# A nanobody against a Streptomyces immunity 53 family protein

The surface covered by this nanobody was a set of strands and an adjoining loop on an immunity 53 family protein from Streptomyces. It mixed nonpolar side chains with charged ones, mostly acidic. All structures and binding effects described here were computed, and none was measured.

Target sequence: MISNLKVLQQWYTAACDGDWEHSYGIRIETTDNPGWILSVDLARTTLCGRTCETEDQSADGSWISVKSDGIEFVAACDAGSLDRAIGCFNEFAASEPE

Starting binder: EVQLVESGGGLVQPGGSLRLSCAASGFNFSNFSMSWVRQAPGKGLEWVADISPDGGYIYYVDSVKGRFTISRDNAKKSLYLQMNSLRAEDTAVYYCARTFKTRRRRIVSDHRGQGTLVTVSS

Modelled complex:
Amino acid sequence: MISNLKVLQQWYTAACDGDWEHSYGIRIETTDNPGWILSVDLARTTLCGRTCETEDQSADGSWISVKSDGIEFVAACDAGSLDRAIGCFNEFAASEPE
Amino acid sequence: EVQLVESGGGLVQPGGSLRLSCAASGFNFSNFSMSWVRQAPGKGLEWVADISPDGGYIYYVDSVKGRFTISRDNAKKSLYLQMNSLRAEDTAVYYCARTFKTRRRRIVSDHRGQGTLVTVSS
């Protein structure tokens, strides 16, 4: 079973074409919720224009919020859910366009 | 479904006051930072004010400091902007936005309402 981090790294490697990585990329940052935010630039990638929106709030207090406007993918989550946020991007990137 | 609905905009004379409200639904409001963002005619978006989830940390753009007050009521899932001493340059569509503040004062928004128009003119 391949980890979410390894799948993210594979996607990033494929997005790098000698040009894209000079202006665009991936950010993982802490937030003041507290929590994490994963941001991925979609411009000039195969994911450009692909949208999504998901909200999840669990009874144990964990939460994740995912949205793509077609130019940027953003997943925000509680402090314990970073791996899950990376997984959400991996699923988003792997889905078929409609 | 995340929804943010702004209200309270209108026509006001320079020096006047308005209070904007934003009703939030579809998410746990108390977990998120919230912002007011405005767009003047023919211009880009400008971040006006931001307030942390518990209300303990507040940011204002320099042009509104001392005139505008952002506040929130987590029990009512509502965000407010009290705008005093209004000027013509405050004319804009004002949007309520759900935001995340990172360590370097970067503000990232994933949802924004439809906006409420504020016109300041004699």
């Amino acid at each position: 079973m391949i980890s979410n981090l390894k799948v993210l790294q594979q996607w990033y490697t494929a997005a790098c074409d000698g040009d894209w990585e000079h202006s665009y990329g991936i950010r993982i940052e802490t937030t003041d919720n507290p929590g994490w935010i994963l941001s991925v630039d979609l411009a000039r990638t195969t994911l450009c224009g692909r949208t999504c929106e998901t909200e999840d709030q669990s009874a144990d207090g964990s939460w994740i919020s995912v949205k793509s406007d077609g130019i940027e993918f953003v997943a925000a989550c509680d402090a314990g859910s970073l791996d899950r946020a990376i997984g959400c991007f991996n699923e988003f990137a792997a889905s078929e366009p409609e | 479904e995340v929804q943010l609905v702004e209200s309270g905009g209108g026509l006001v004379q320079p020096g006047g006051s308005l209070r904007l409200s934003c009703a939030a639904s579809g998410f746990n409001f108390s977990n998120f930072s919230m912002s007011w963002v405005r767009q003047a005619p023919g211009k880009g978006l400008e971040w006006v004010a931001d307030i942390s989830p518990d209300g303990g940390y507040i940011y204002y753009v320099d042009s509104v400091k001392g005139r505008f007050t952002i506040s929130r009521d987590n029990a009512k899932k509502s965000l407010y902007l009290q705008m005093n001493s209004l000027r013509a340059e405050d004319t804009a569509v004002y949007y309520c936005a759900r935001t995340f503040k990172t360590r370097r004062r970067r503000i990232v928004s994933d949802h924004r309402g439809q906006g409420t128009l504020v016109t300041v003119s004699s």

Numbering runs sequentially along each chain, not by an antibody scheme. Of the binder's three recognition loops (CDR1 to CDR3), CDR3 initially made most of the contacts, with its Phe100 resting against target Thr31, Asn33, Ile37, Trp63 and Ala76. A script chose the edits, always applying them to the best binder so far, the current lead.

## The target loop and its surroundings

The first design put arginine in place of Pro53, arginine in place of Lys101 and asparagine in place of Asp110. Pro53 had grazed the target loop, Lys101 had paired backbones with target Asp32, and Asp110 had hydrogen-bonded to target Ser65 and Lys67, near Glu55. According to the structural model, the edits increased binding, and this became the current lead. In a shifted pose, binder Arg53 bonded to the backbone of target Asn33, and binder Arg101 added a salt bridge to target Asp32. More positive charge plausibly suited this acidic surface, though no edit was isolated.

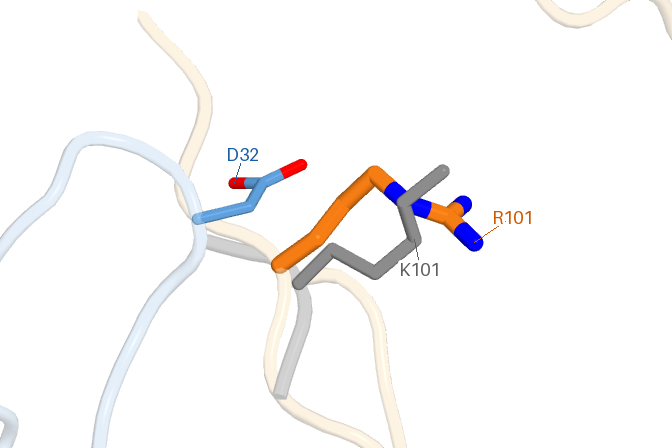
Arginine in place of Lys101 beside target Asp32, with the old side chain gray, the new one orange and the target blue. Each close-up shows one of several predicted models, with close polar atoms joined by dashes; some don't hold up in repeat predictions, and the text doesn't count them.

Next came proline in place of Asn28, tyrosine in place of Arg53 and asparagine in place of Asp54. Asn28 had brushed target Gln57, Arg53 had held target Asn33, and Asp54 had lacked a steady partner. The variant was predicted to lower affinity and was dropped. It could not be placed reliably on the target, so the cause remained open.

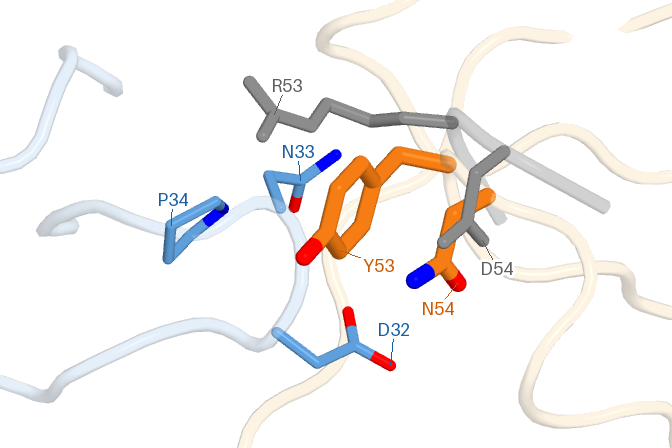
Tyrosine in place of Arg53 and asparagine in place of Asp54, with target Asp32, Asn33 and Pro34.

Another design had tyrosine in place of Arg104, which had only skimmed target Glu29. Predicted binding moved in neither direction, and the current lead stayed. The tyrosine found no lasting contact, suggesting a peripheral position.

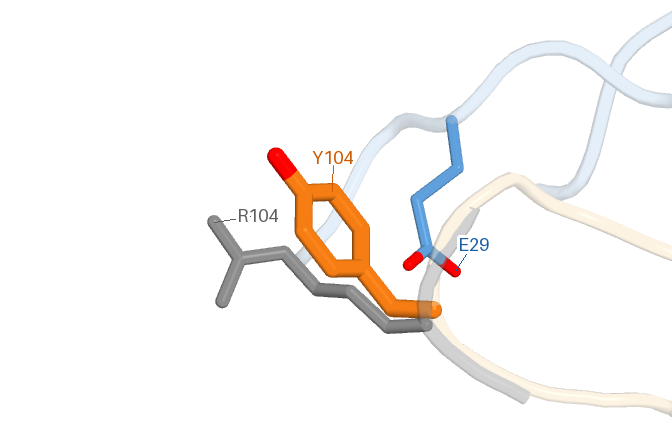
Tyrosine in place of Arg104, with target Glu29.

Tryptophan in place of Phe32, lysine in place of Ser33 and asparagine in place of Arg98 came together. Phe32 had leaned on target Trp63, Ser33 had grazed the target loop, and Arg98 had formed a salt bridge with target Glu55. In the model, binding decreased, and the design was set aside. No dependable pose emerged, but a neutral asparagine could not have kept that salt bridge.

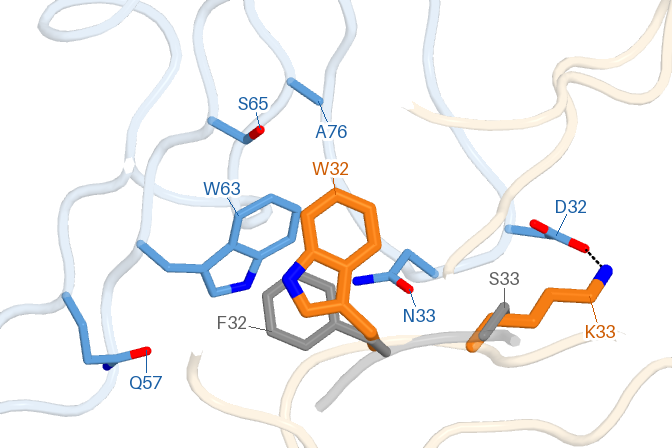
Tryptophan in place of Phe32 and lysine in place of Ser33, with target Asp32, Asn33 and Trp63.

## Across the strands and around their edge

Tyrosine was then tried in place of Val108, whose backbone had bonded to target Lys67. The variant was computed to enhance affinity and became the current lead. That bond persisted, while binder Asn28 gained a backbone bond to target Gln57 and binder Phe100 lost touch with target Ile37. These contacts did not clearly explain the gain.

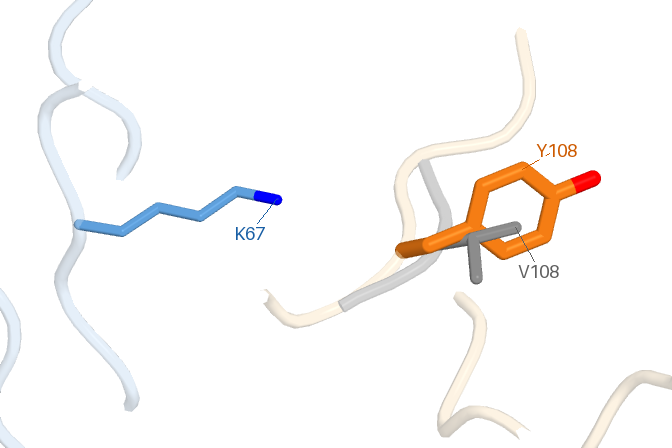
Tyrosine in place of Val108, with target Lys67.

The next edit was phenylalanine in place of Asn28, the residue now bonded to target Gln57. Predicted binding stayed about level, and the edit was not kept. The ring lay against that glutamine and the bond survived, as backbone bonds often do when side chains change.

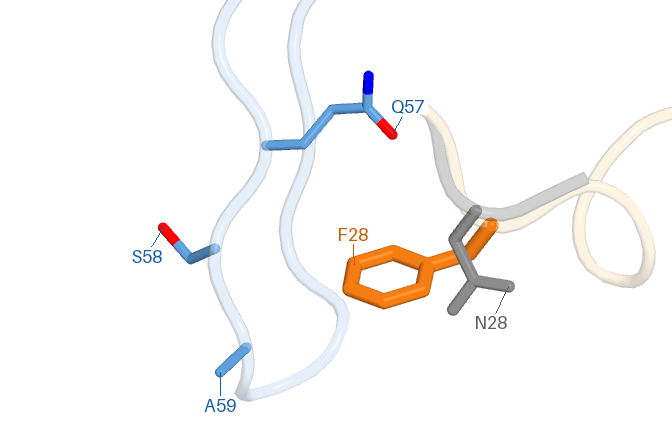
Phenylalanine in place of Asn28, with target Gln57, Ser58 and Ala59.

Threonine in place of Ile58 altered a CDR2 residue without a steady target contact. According to the model, binding decreased, so isoleucine stayed. Threonine also found no partner, yet binder Phe100 lost contact with target Thr31 and Asn33. An indirect effect on loop shape was possible.

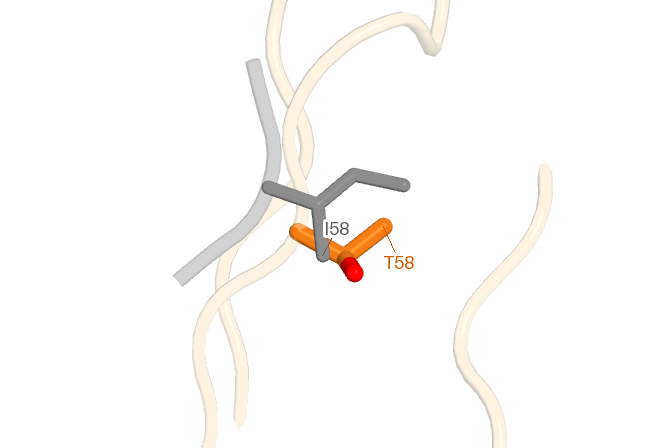
Threonine in place of Ile58, with no target residue near enough to draw.

## Around target Trp63 and Glu55

One design put aspartate in place of Phe100, whose ring had touched target Thr31, Asn33, Trp63 and Ala76. The variant was predicted to lower affinity and was discarded. Aspartate hydrogen-bonded to target Asn33 and touched target Thr31 and Ile37, but no longer reached Trp63 or Ala76. A small charged group probably could not replace a ring on this largely nonpolar patch, where shedding its water would be costly.

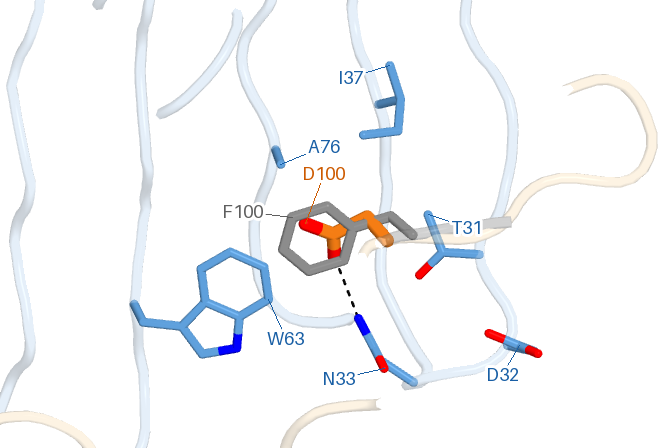
Aspartate in place of Phe100, with target Thr31, Asn33, Ile37, Trp63 and Ala76.

Leucine in place of Phe32, lysine in place of Arg98 and asparagine in place of Tyr108 changed the partners of target Trp63, Glu55 and Lys67, respectively. The predicted direction of binding was downward, and the current lead stood. Leucine kept the packing and lysine the salt bridge, but asparagine lost the backbone bond, and binder Phe100 parted from target Thr31 and Asn33. Similar chemistry may not have preserved the fit.

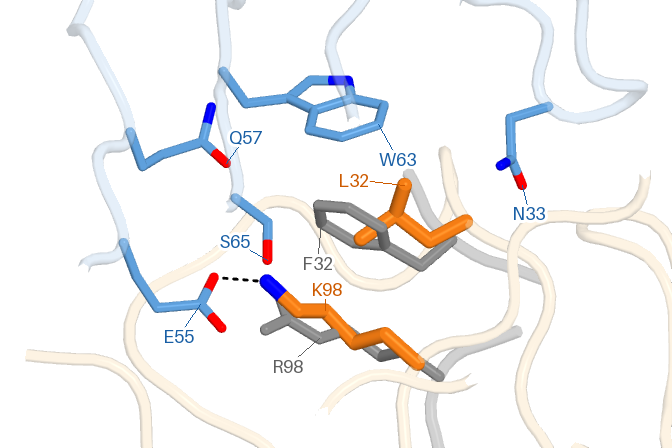
Leucine in place of Phe32 and lysine in place of Arg98, with target Glu55 and Trp63.

The following design combined lysine in place of Arg98, histidine in place of Arg101 and lysine in place of His111. Arg98 had paired with target Glu55, Arg101 with target Asp32, and His111 chiefly with target Glu53. Modelled binding decreased sharply, and the edits were dropped. Without a trustworthy pose, the loss could not be traced to any one contact.

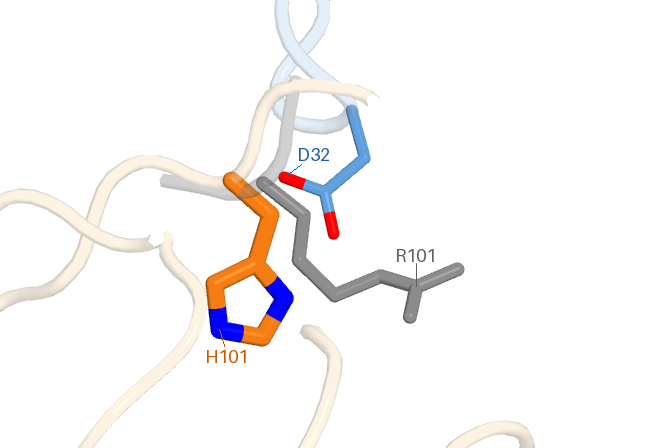
Histidine in place of Arg101, with target Asp32.

Alanine in place of Asn28, isoleucine in place of Phe32 and tyrosine in place of His111 changed residues facing target Gln57, Trp63 and Glu53, respectively. This variant was computed to lower affinity and was not kept. Each new residue still reached its partner, but binder Ser33 and Phe100 lost contacts with target Asn33, perhaps loosening the hold on that loop.

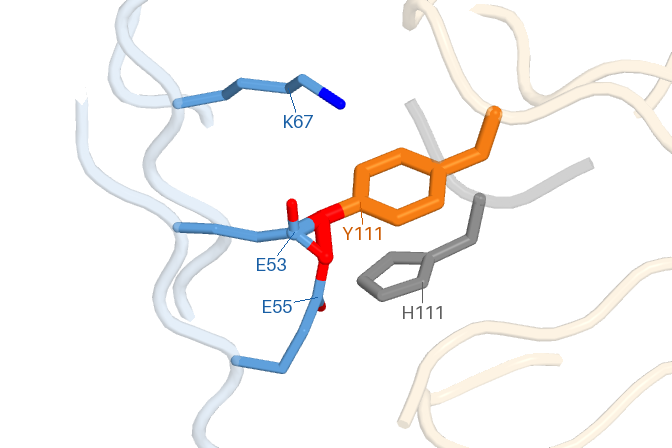
Tyrosine in place of His111, with target Glu53, Glu55 and Lys67.

## CDR3 and the strand bearing target Arg27

Isoleucine went in place of Ser109, which had lightly touched target Lys67. Predicted binding moved upward, making this the current lead. Isoleucine had no steady partner, but neighboring binder Tyr108 now settled against target Ile37 and Val74. The edit may have helped position that ring over nonpolar side chains.

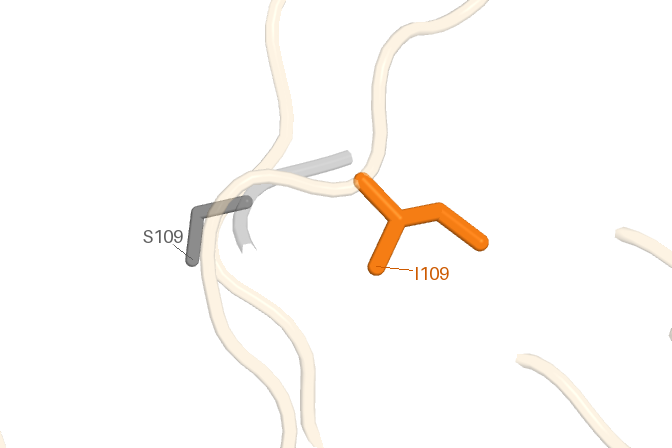
Isoleucine in place of Ser109, with the old binder overlaid on the new pose and no target residue near enough to draw.

Lysine in place of Gly56, glycine in place of Arg105 and glutamate in place of Arg106 followed. Only Arg106 had engaged the target, forming a salt bridge with its Glu29 while lying near its positive Arg27. According to the model, binding increased, and this became the current lead. Binder Glu106 reversed the arrangement, pairing with target Arg27 while lying near target Glu29. Less positive charge beside that arginine may have helped, although the edits were not separated.

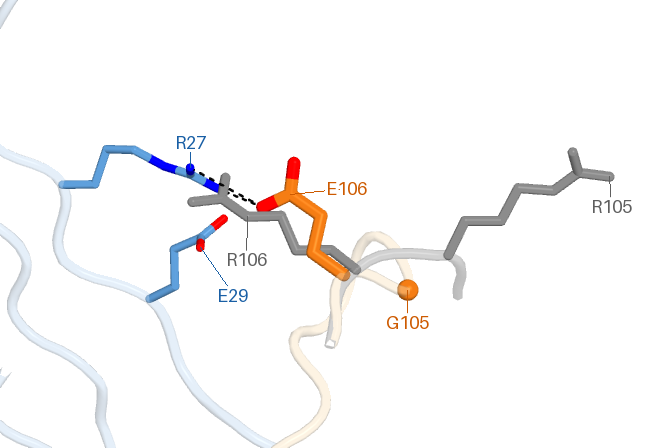
Glutamate in place of Arg106 and glycine in place of Arg105, with target Arg27 and Glu29.

Then came aspartate in place of Asn28, threonine in place of Arg104 and glycine in place of Glu106. The first two had grazed target Gln57 and Glu29, and the third had paired with target Arg27. The variant was predicted to roughly preserve affinity and was not adopted. The salt bridge vanished, perhaps offset by new hydrogen bonds from the backbone of binder Asp28 to target Gln57 and from binder Thr104 to target Glu29.

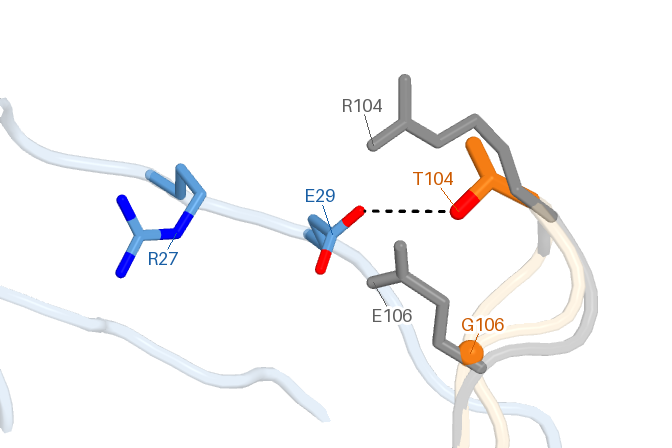
Threonine in place of Arg104 and glycine in place of Glu106, with target Arg27 and Glu29.

## Around target Asn33 and Ile37

Another design carried leucine in place of Ser33, threonine in place of Arg53 and asparagine in place of Arg104. Ser33 and Arg53 had bonded to target Asn33, while Arg104 had skimmed target Glu29. Predicted binding went down, and the current lead remained. Leucine retained its backbone bond and asparagine had no steady partner. Threonine hardly reached target Asn33, suggesting that arginine's length had been useful.

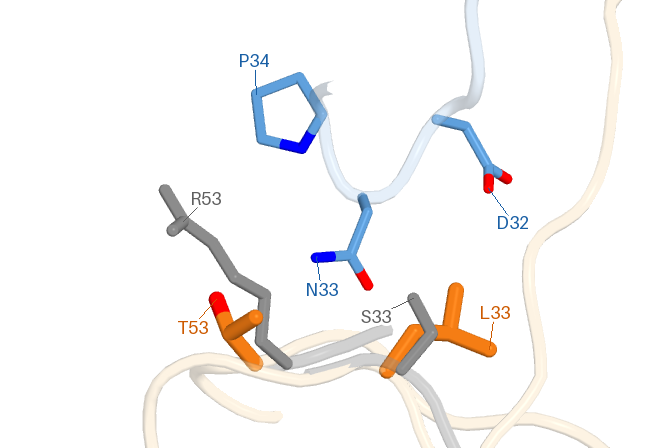
Leucine in place of Ser33 and threonine in place of Arg53, with target Asp32, Asn33 and Pro34.

Leucine was tried in place of Asn31, whose backbone had bonded to target Asn33. In the model, binding was essentially unaffected, and the edit was left out. That bond remained, and new packing against target Gly61 possibly balanced the loss of the hydrogen bond from binder Arg53.

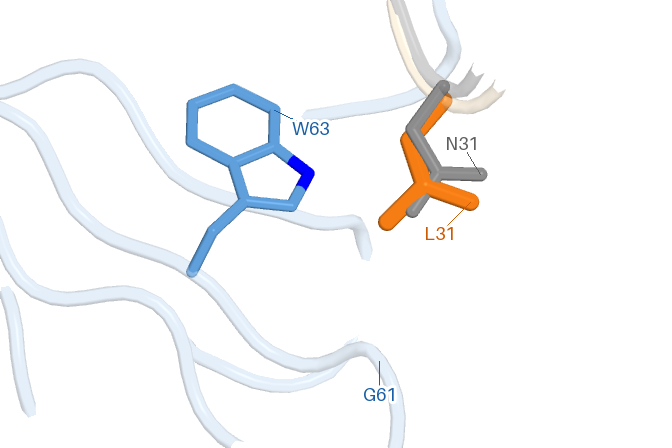
Leucine in place of Asn31, with target Gly61 and Trp63.

Histidine in place of Thr102 changed a residue resting on target Glu29. The variant was computed to lower affinity, so threonine stayed. Histidine bonded to target Glu29 and touched Ile37, but binder Arg53 and His111 lost contacts with target Asn33 and Lys67. The larger side chain may have disturbed the fit elsewhere.

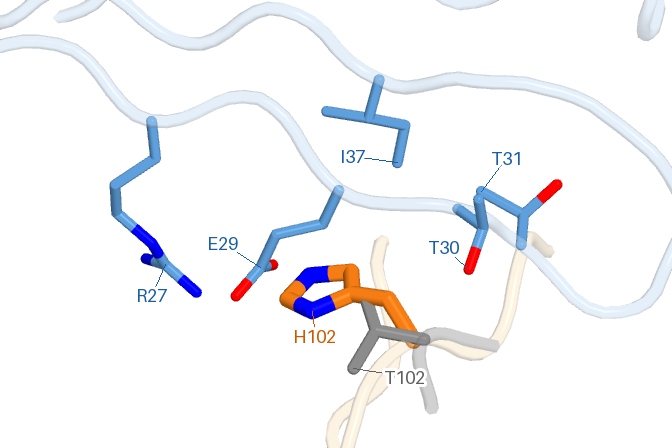
Histidine in place of Thr102, with target Glu29 and Ile37.

Threonine in place of Phe32, asparagine in place of Arg53 and isoleucine in place of Tyr108 were combined. Phe32 had covered target Gln57 and Trp63, Arg53 had bonded to target Asn33, and Tyr108 had covered target Ile37 and Val74. Predicted binding fell steeply, and the design was dropped. Of those interactions, only the packing on target Ile37 survived, so the smaller side chains probably loosened several regions at once.

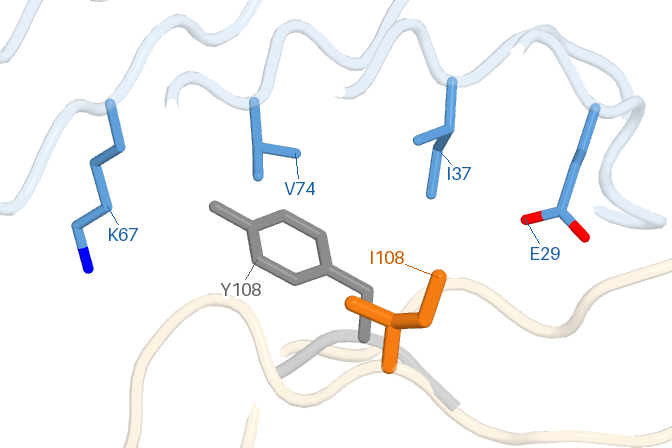
Isoleucine in place of Tyr108, with target Ile37, Lys67 and Val74.

## The whole interface

The best design carried Arg53, Lys56, Arg101, Gly105, Glu106, Tyr108, Ile109 and Asn110 as its changes from the start. It was predicted to bind far better than the starting nanobody, with moderate confidence in its modelled interface.

Final binder: EVQLVESGGGLVQPGGSLRLSCAASGFNFSNFSMSWVRQAPGKGLEWVADISRDGKYIYYVDSVKGRFTISRDNAKKSLYLQMNSLRAEDTAVYYCARTFRTRRGEIYINHRGQGTLVTVSS

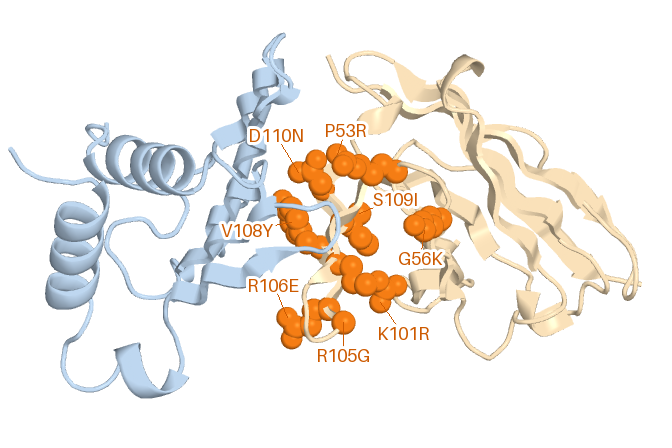
The final complex, with the target pale blue, the binder pale orange and the changed side chains as orange spheres.

The predictions favored aromatic side chains over the target's nonpolar patches: binder Phe100 and Phe32 around target Trp63, and binder Tyr108 on target Ile37 and Val74. They also favored long positive side chains, with binder Arg53, Arg98 and Arg101 meeting target Asn33, Glu55 and Asp32, respectively. Support for Phe32 and these arginines came only from combined edits. Isoleucine was preferred at binder positions 58 and 109 despite lacking steady contacts, whereas positions 28, 31, 104 and 106 tolerated some variety.

The predictions argued against aspartate at binder position 100, histidine at 102, and shrinking several contact residues together. A new hydrogen bond was no guarantee of a predicted gain when existing contacts were lost with it.